A nanobody for a winged helix-turn-helix regulator, worked step by step

The most distinctive feature of this site is an aspartate on a strand of the target, a negative charge at the edge of a largely greasy and neutral surface. The target is a winged helix-turn-helix transcriptional regulator from Jatrophihabitans, possibly one domain of a longer protein. The binder is a nanobody, a single antibody domain that reaches its target mainly through three loops, CDR1 to CDR3. Structures and outcomes alike are computed by a prediction model, and no experiment has confirmed any of them.

Target sequence: MTSPTRDSTTDRPLAELFTLIGRRWTLRILWELRERTLSFNDLRRAVGGMSQSVLVTRLTELFGAGLVADVAGGYRLTPDGESLAREIGHLDAWAARWATDR
Starting nanobody: EVQLVESGGGVVQPGGSLRLSCVASRIIISSKAMAWYRQTPGNQRDWLATIVSDGKKMYADSVKGRFTVSRDNAKNTVYLQMNSLRPEDTALYYCRDITSDYWGQGTLVTVSS

A model of the two together, with the target as the first chain:
Amino acid sequence: MTSPTRDSTTDRPLAELFTLIGRRWTLRILWELRERTLSFNDLRRAVGGMSQSVLVTRLTELFGAGLVADVAGGYRLTPDGESLAREIGHLDAWAARWATDR
Amino acid sequence: EVQLVESGGGVVQPGGSLRLSCVASRIIISSKAMAWYRQTPGNQRDWLATIVSDGKKMYADSVKGRFTVSRDNAKNTVYLQMNSLRPEDTALYYCRDITSDYWGQGTLVTVSS
């Protein structure tokens, strides 16, 4: 039996997530790292249009959030990062339908 | 070839301080994003701090307020000042240019009573 857990700051985790994924390029980085490892340069190339300094900052934010890990050969999503990427996939599908209906 | 040599580790009591150094060759650290990581046996390397080329600094929540990353461009050296050390800070500490795959051998920090 699970009880809903609410504290006086119930929006904190969601607000933190929105701050993180609302940064330019962050969602694309998570998306490109799905089920693969990319070196720094390959990741920058896959996302496109992003400076080296921006990618450094985004990766550092994602390290701190526990969503990306530094591994042999480059960077990959952690298990939490893969779980989030699946949820992003659902949002992507919703957004495509929404854009078509407008 | 790029070389990064970490030093300054040692044994310290809880509450103590250490300053780690990372001397670089074959790269200019002032033009790079340099980061500190630590690793315990059987675990992934944990990111601790980054200093980017323009001098901005970022820290993991677990060390914010206790650790400070800095650099001396004339010595091509990155530092990690570690204060208020705790037993859970015991680890092998590495520095790295996060745009590359190179890792040094690390320097061991042991925090024990």

Residues are numbered sequentially along each chain, not by an antibody scheme. The aspartate is the target's Asp70. In the starting model, the binder's Arg96, in CDR3, formed a salt bridge with it and a hydrogen bond to the target's Tyr75, while framework residue Tyr37 also hydrogen-bonded to Asp70 and Trp103 lay against it. The helices supplied the greasier ground. There, the binder's Ala33 (CDR1) and Ile98 (CDR3) met Val56, Thr99 (CDR3) touched Phe40 and Gln52, and Trp47 (framework) covered Thr60, Phe63 and Gly64. Met58 (CDR2) also sat on Thr60. Each candidate below was compared with the running best, which at first was this starting design.

1. The first candidate carried I98F, in CDR3. It came out ahead in the prediction and became the running best. Ile98 had touched only Val56 with its side chain, while its backbone hydrogen-bonded to Tyr75. Phe98 kept both contacts and added Phe40, Phe63 and Tyr75. Elsewhere, the binder's Thr50 gained a hydrogen bond to Thr60, Arg96 lost its bond to Tyr75, and Thr99 moved off Gln52. A likely reason for the gain is that a flat aromatic ring covers more of this greasy surface than isoleucine does.

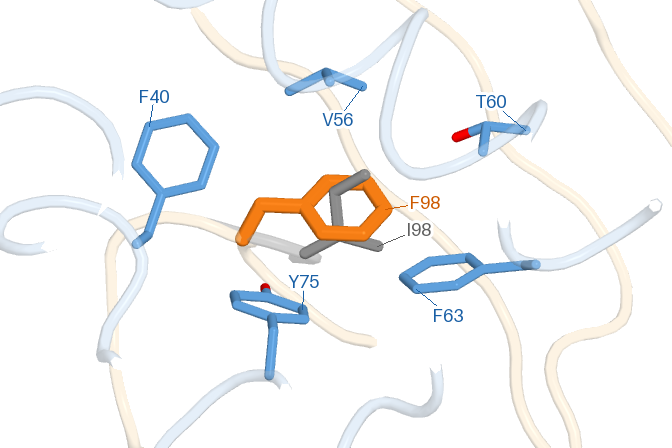
Close-up of I98F, with the old side chain in gray, the new one in orange, and the target's Phe40, Val56, Thr60, Phe63 and Tyr75 in blue. The close-ups each come from a single predicted structure, whose polar contacts are dashed; the text goes by what most predictions agree on, which may be fewer bonds.

2. The next candidate tested R96W, also in CDR3. It ranked far lower in the prediction, so the running best was unchanged. Arg96 had held the salt bridge with Asp70. The model could not place Trp96 with confidence, so its new contacts cannot be read. The loss is consistent with charge: tryptophan is bulky and neutral, and cannot pair with an aspartate as arginine can.

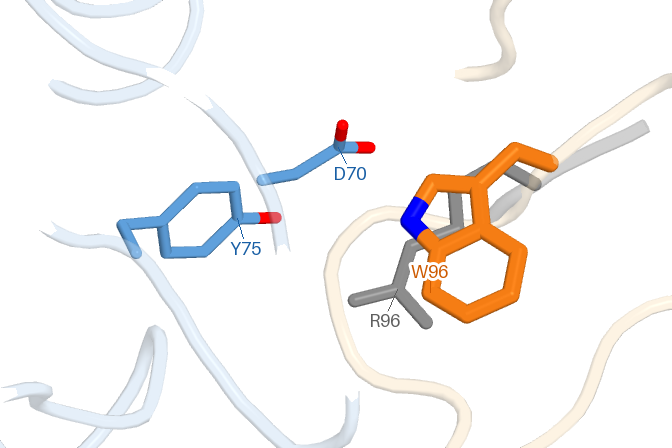
Close-up of R96W, with the target's Asp70 and Tyr75.

3. Two substitutions were then made together, R96V and T99H. The modelled interaction was about as strong as before, and the running best was kept. Val96 gave up the salt bridge and made only slight contact with Asp70. His99 stayed against Phe40 and added a hydrogen bond to Gln52. The side chain of the binder's Asp101 also gained a hydrogen bond to the backbone of Gly73, while Phe98 exchanged Tyr75 for Leu59 and Val52 reached Ser53. These gains may have offset the lost charge pair, but the trial cannot separate the two substitutions.

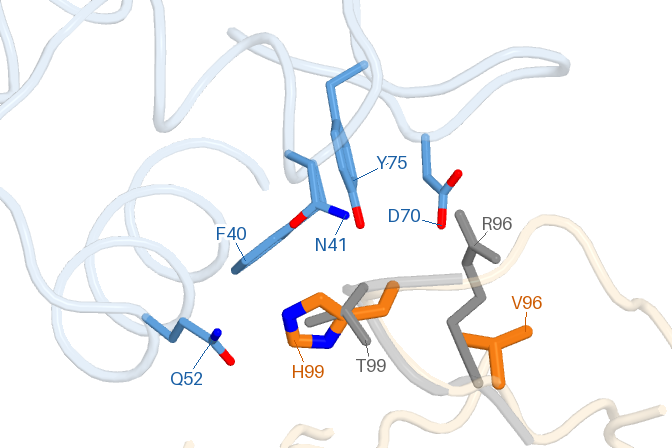
Close-up of R96V and T99H, with the target's Phe40, Asn41, Gln52, Asp70 and Tyr75.

4. V52T, in CDR2, was tried next on the running best, which still had Arg96 and Thr99. The prediction ranked it higher, and it was carried forward. Val52 had only grazed Ser53, Val56 and Thr57, and Thr52 made no lasting contact with the target at all. Phe98 again moved from Tyr75 to Leu59. The contacts do not explain the improvement; they show only that little was lost when valine was replaced by a polar residue of similar size.

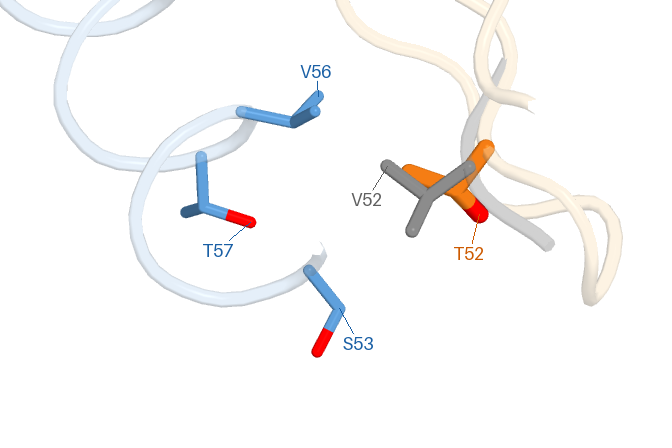
Close-up of V52T, with the target's Ser53, Val56 and Thr57.

5. A33L enlarged a small CDR1 side chain. The substitution was computed to be strongly unfavorable, and the running best stood. Ala33 had rested against Val56. Leu33 was not placed confidently, so there is no reliable picture of what it touched. One plausible inference is that the space beside Val56 suits a small side chain and leaves little room for a larger one.

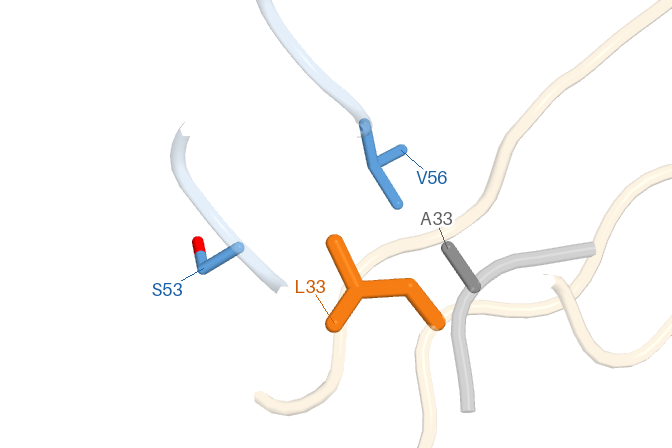
Close-up of A33L, with the target's Ser53 and Val56.

6. F98I and T99V were combined in the next candidate. It fell far behind in the prediction and was not adopted. Ile98 kept Phe40, Val56 and the backbone hydrogen bond to Tyr75, but lost Leu59 and Phe63. Val99 held Phe40 and added Gln52, and Arg96 regained a hydrogen bond to Tyr75. Those additions did not make up the difference. The smaller, non-aromatic side chain at 98 may be to blame, though this pair alone cannot prove it.

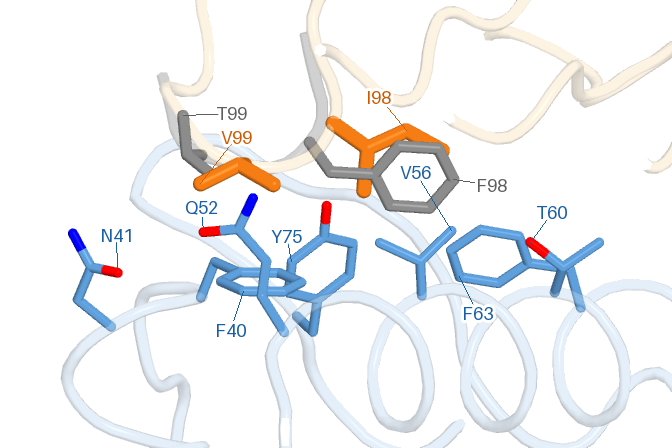
Close-up of F98I and T99V, with the target's Phe40, Asn41, Gln52, Val56, Thr60, Phe63 and Tyr75.

7. T50S trimmed a CDR2 residue by one methyl group. Even so, the modelled interaction became far weaker, and the running best retained Thr50. Thr50 had both hydrogen-bonded to Thr60 and lain against it; Ser50 kept the hydrogen bond but not the packing. Phe98 also shifted from Leu59 back to Tyr75. Loss of the methyl group's contact is a reasonable partial explanation, although the drop looks large for so small a change.

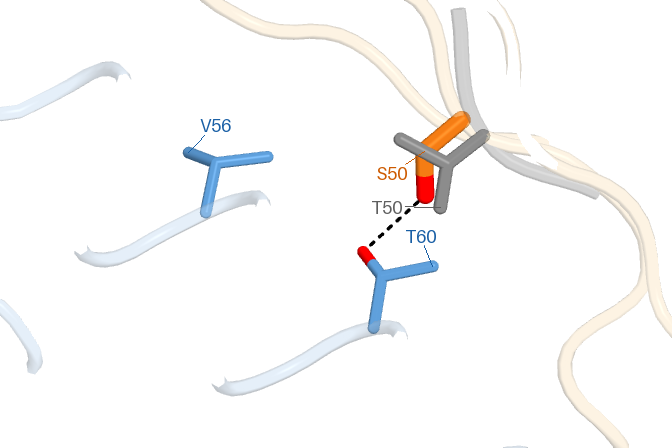
Close-up of T50S, with the target's Val56 and Thr60.

8. S31T added a methyl group in CDR1. The prediction put the candidate level with the running best, which was left as it was. Ser31 had only brushed Gln52, and Thr31 did the same. With so little contact before or after, a neutral result is unsurprising.

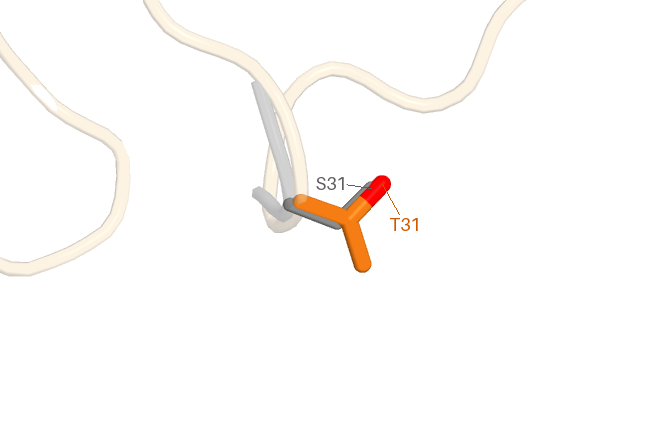
Close-up of S31T, where no target residue is close enough to be drawn.

9. I28S, in CDR1, and T99Y, in CDR3, were introduced together. This candidate was computed to be favorable and became the running best. Neither Ile28 nor Ser28 made a steady contact with the target. Thr99 had touched only Phe40, whereas Tyr99 covered both Phe40 and Val56. The larger aromatic side chain offers a natural reason for a gain, but the share owed to each substitution was not isolated.

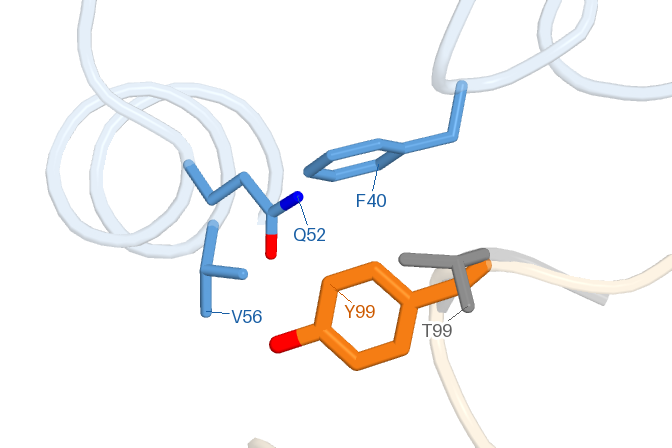
Close-up of T99Y, made together with I28S, with the target's Phe40, Gln52 and Val56.

10. R96S removed the arginine without another substitution. The candidate ranked lower in the prediction, and Arg96 was kept. Ser96 formed no steady contact with the target, so the salt bridge with Asp70 was gone. Tyr99 also drew away from Val56, while Asp101 settled against Ala72. The simplest inference is that a short, neutral side chain cannot replace the arginine's charge.

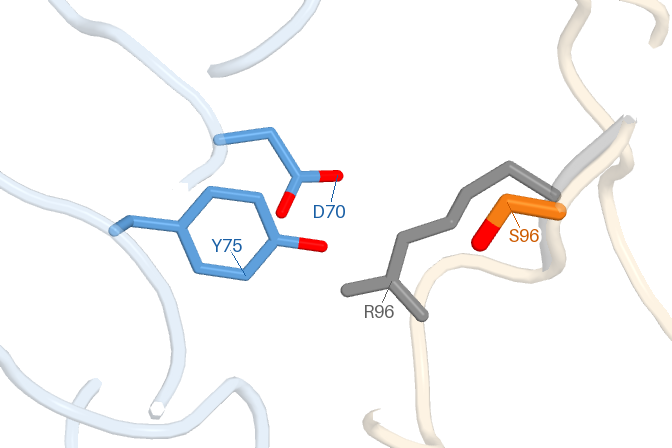
Close-up of R96S, with the target's Asp70 and Tyr75.

11. R96G was then paired with F98L. The modelled interaction weakened greatly, and neither substitution was carried forward. Gly96 lost the salt bridge and had no steady target contact. Leu98 kept Val56, Phe63 and the backbone hydrogen bond to Tyr75, but gave up Phe40 and Leu59. Tyr99 gained Gln52. Losing a charge pair and an aromatic ring could both have contributed, and their effects cannot be divided here.

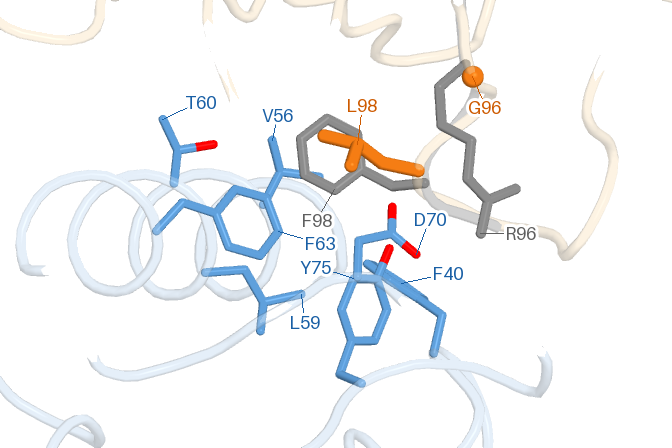
Close-up of R96G and F98L, with the target's Phe40, Val56, Leu59, Thr60, Phe63, Asp70 and Tyr75.

12. A33F placed an aromatic ring at the small CDR1 position. It came out far behind in the prediction, leaving Ala33 in the running best. Phe33 still met Val56 and even added Ser53, while Tyr99 gained Gln52. However, Phe98 lost Leu59. More contact at position 33 therefore did not mean a better prediction; the bulk of the new side chain may have disturbed the neighboring fit.

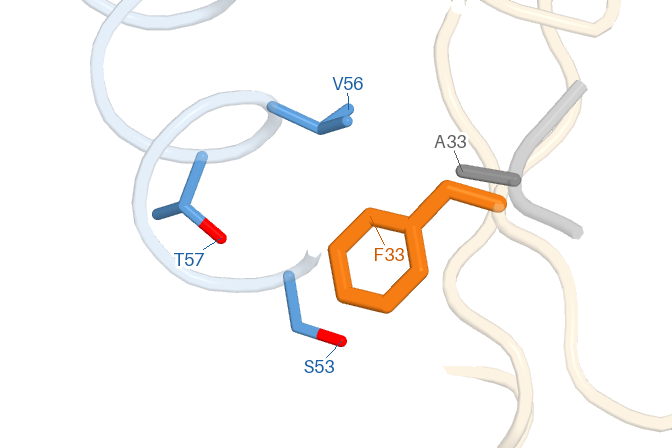
Close-up of A33F, with the target's Ser53, Val56 and Thr57.

13. F98Y added a hydroxyl group to the CDR3 ring. The predicted strength was about the same, and the running best kept Phe98. Tyr98 preserved every contact of Phe98, including the backbone hydrogen bond to Tyr75, and added a hydrogen bond to Thr60. At the same time, Thr50 lost its own hydrogen bond to Thr60. One polar contact thus seems to have been exchanged for another, which fits the level result.

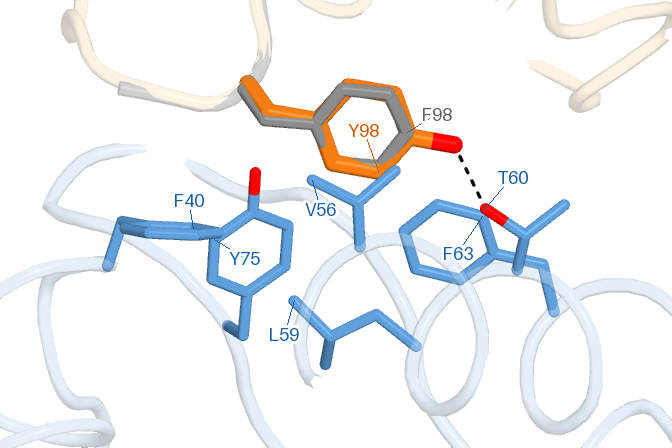
Close-up of F98Y, with the target's Phe40, Val56, Leu59, Thr60, Phe63 and Tyr75.

14. F98I was tested alone, now with Tyr99 beside it. It was computed to be strongly unfavorable, and Phe98 remained. Ile98 held Phe40, Val56 and the backbone hydrogen bond to Tyr75, but lost Leu59 and Phe63; Tyr99 gained Gln52. Here the substitution at 98 was enough by itself to cause a large drop, plausibly because isoleucine lacks the ring's broad, flat surface.

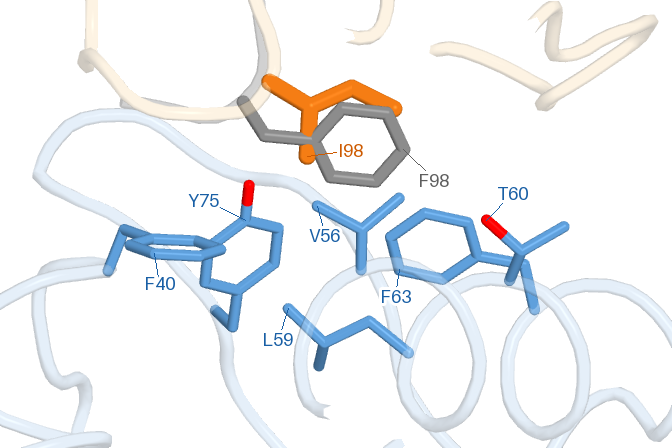
Close-up of F98I, with the target's Phe40, Val56, Leu59, Thr60, Phe63 and Tyr75.

15. F98W kept an aromatic side chain but made it larger. The candidate ranked far lower in the prediction and was set aside. Trp98 retained Val56, Leu59, Phe63 and the backbone hydrogen bond to Tyr75, and added Thr60, but it lost Phe40. Tyr99 again gained Gln52. Aromaticity alone was evidently not sufficient in the model; the extra size of tryptophan may fit this surface poorly.

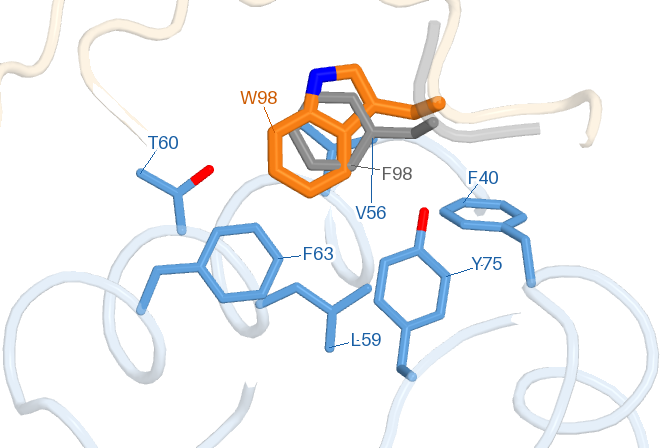
Close-up of F98W, with the target's Phe40, Val56, Leu59, Thr60, Phe63 and Tyr75.

16. T50D put a negative charge in CDR2. The modelled interaction became far weaker, and the running best kept Thr50. Asp50 still hydrogen-bonded to Thr60 and lay against it, so the local contacts do not account for the fall. Elsewhere, Trp103 lost its contact with Asp70, while Arg96 gained packing there. A possible cause is the cost of burying a charge where a neutral side chain had served.

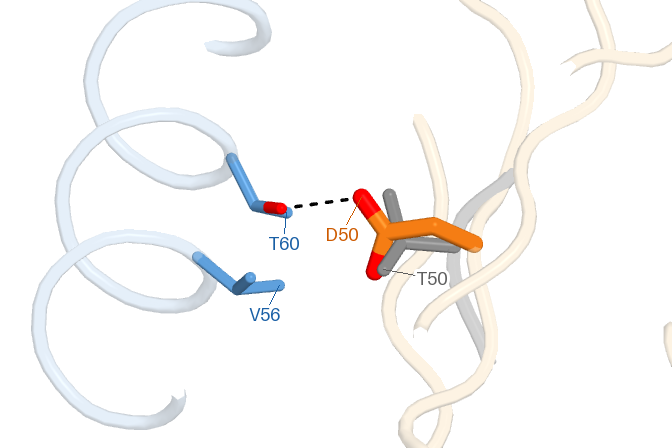
Close-up of T50D, with the target's Val56 and Thr60.

The overall best was therefore the candidate from trial 9, which combined I98F, V52T, I28S and T99Y. It ranked far higher than the starting design in the prediction, and its modelled interface was confident.

Final nanobody: EVQLVESGGGVVQPGGSLRLSCVASRISISSKAMAWYRQTPGNQRDWLATITSDGKKMYADSVKGRFTVSRDNAKNTVYLQMNSLRPEDTALYYCRDFYSDYWGQGTLVTVSS

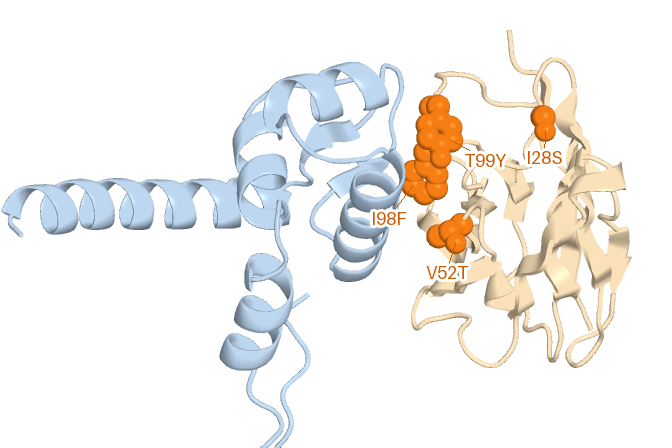
The whole final complex, with the target in pale blue, the binder in pale orange, and the side chains that differ from the start as orange spheres.

What this target wants from a binder, as far as the predictions show, is a ring of the right size set among its helices and a positive charge facing its strand. At binder position 98, they favor phenylalanine, with tyrosine about equal, over Phe40, Val56, Leu59 and Phe63. Isoleucine is too slight a replacement and tryptophan also does badly; leucine was seen only alongside the loss of Arg96.

At position 96, arginine is the favored partner for Asp70. Serine and tryptophan both ranked lower, yet valine held level when histidine was present at 99, so the salt bridge is valuable rather than strictly indispensable. At 99, tyrosine looks promising against Phe40 and Val56, though its benefit was never separated from that of I28S.

Position 33 should stay small beside Val56: leucine and phenylalanine both did badly. Position 50 favors threonine, which offers Thr60 both a hydrogen bond and a methyl group; serine and aspartate are best avoided, even though each kept the hydrogen bond. Threonine is also favored at 52, for reasons the contacts leave open, while position 31 tolerates either serine or threonine.

Tyr37, Trp47, Met58, Asp101 and Trp103 complete the modelled interface. None was varied, so keeping them is a cautious choice rather than a tested rule.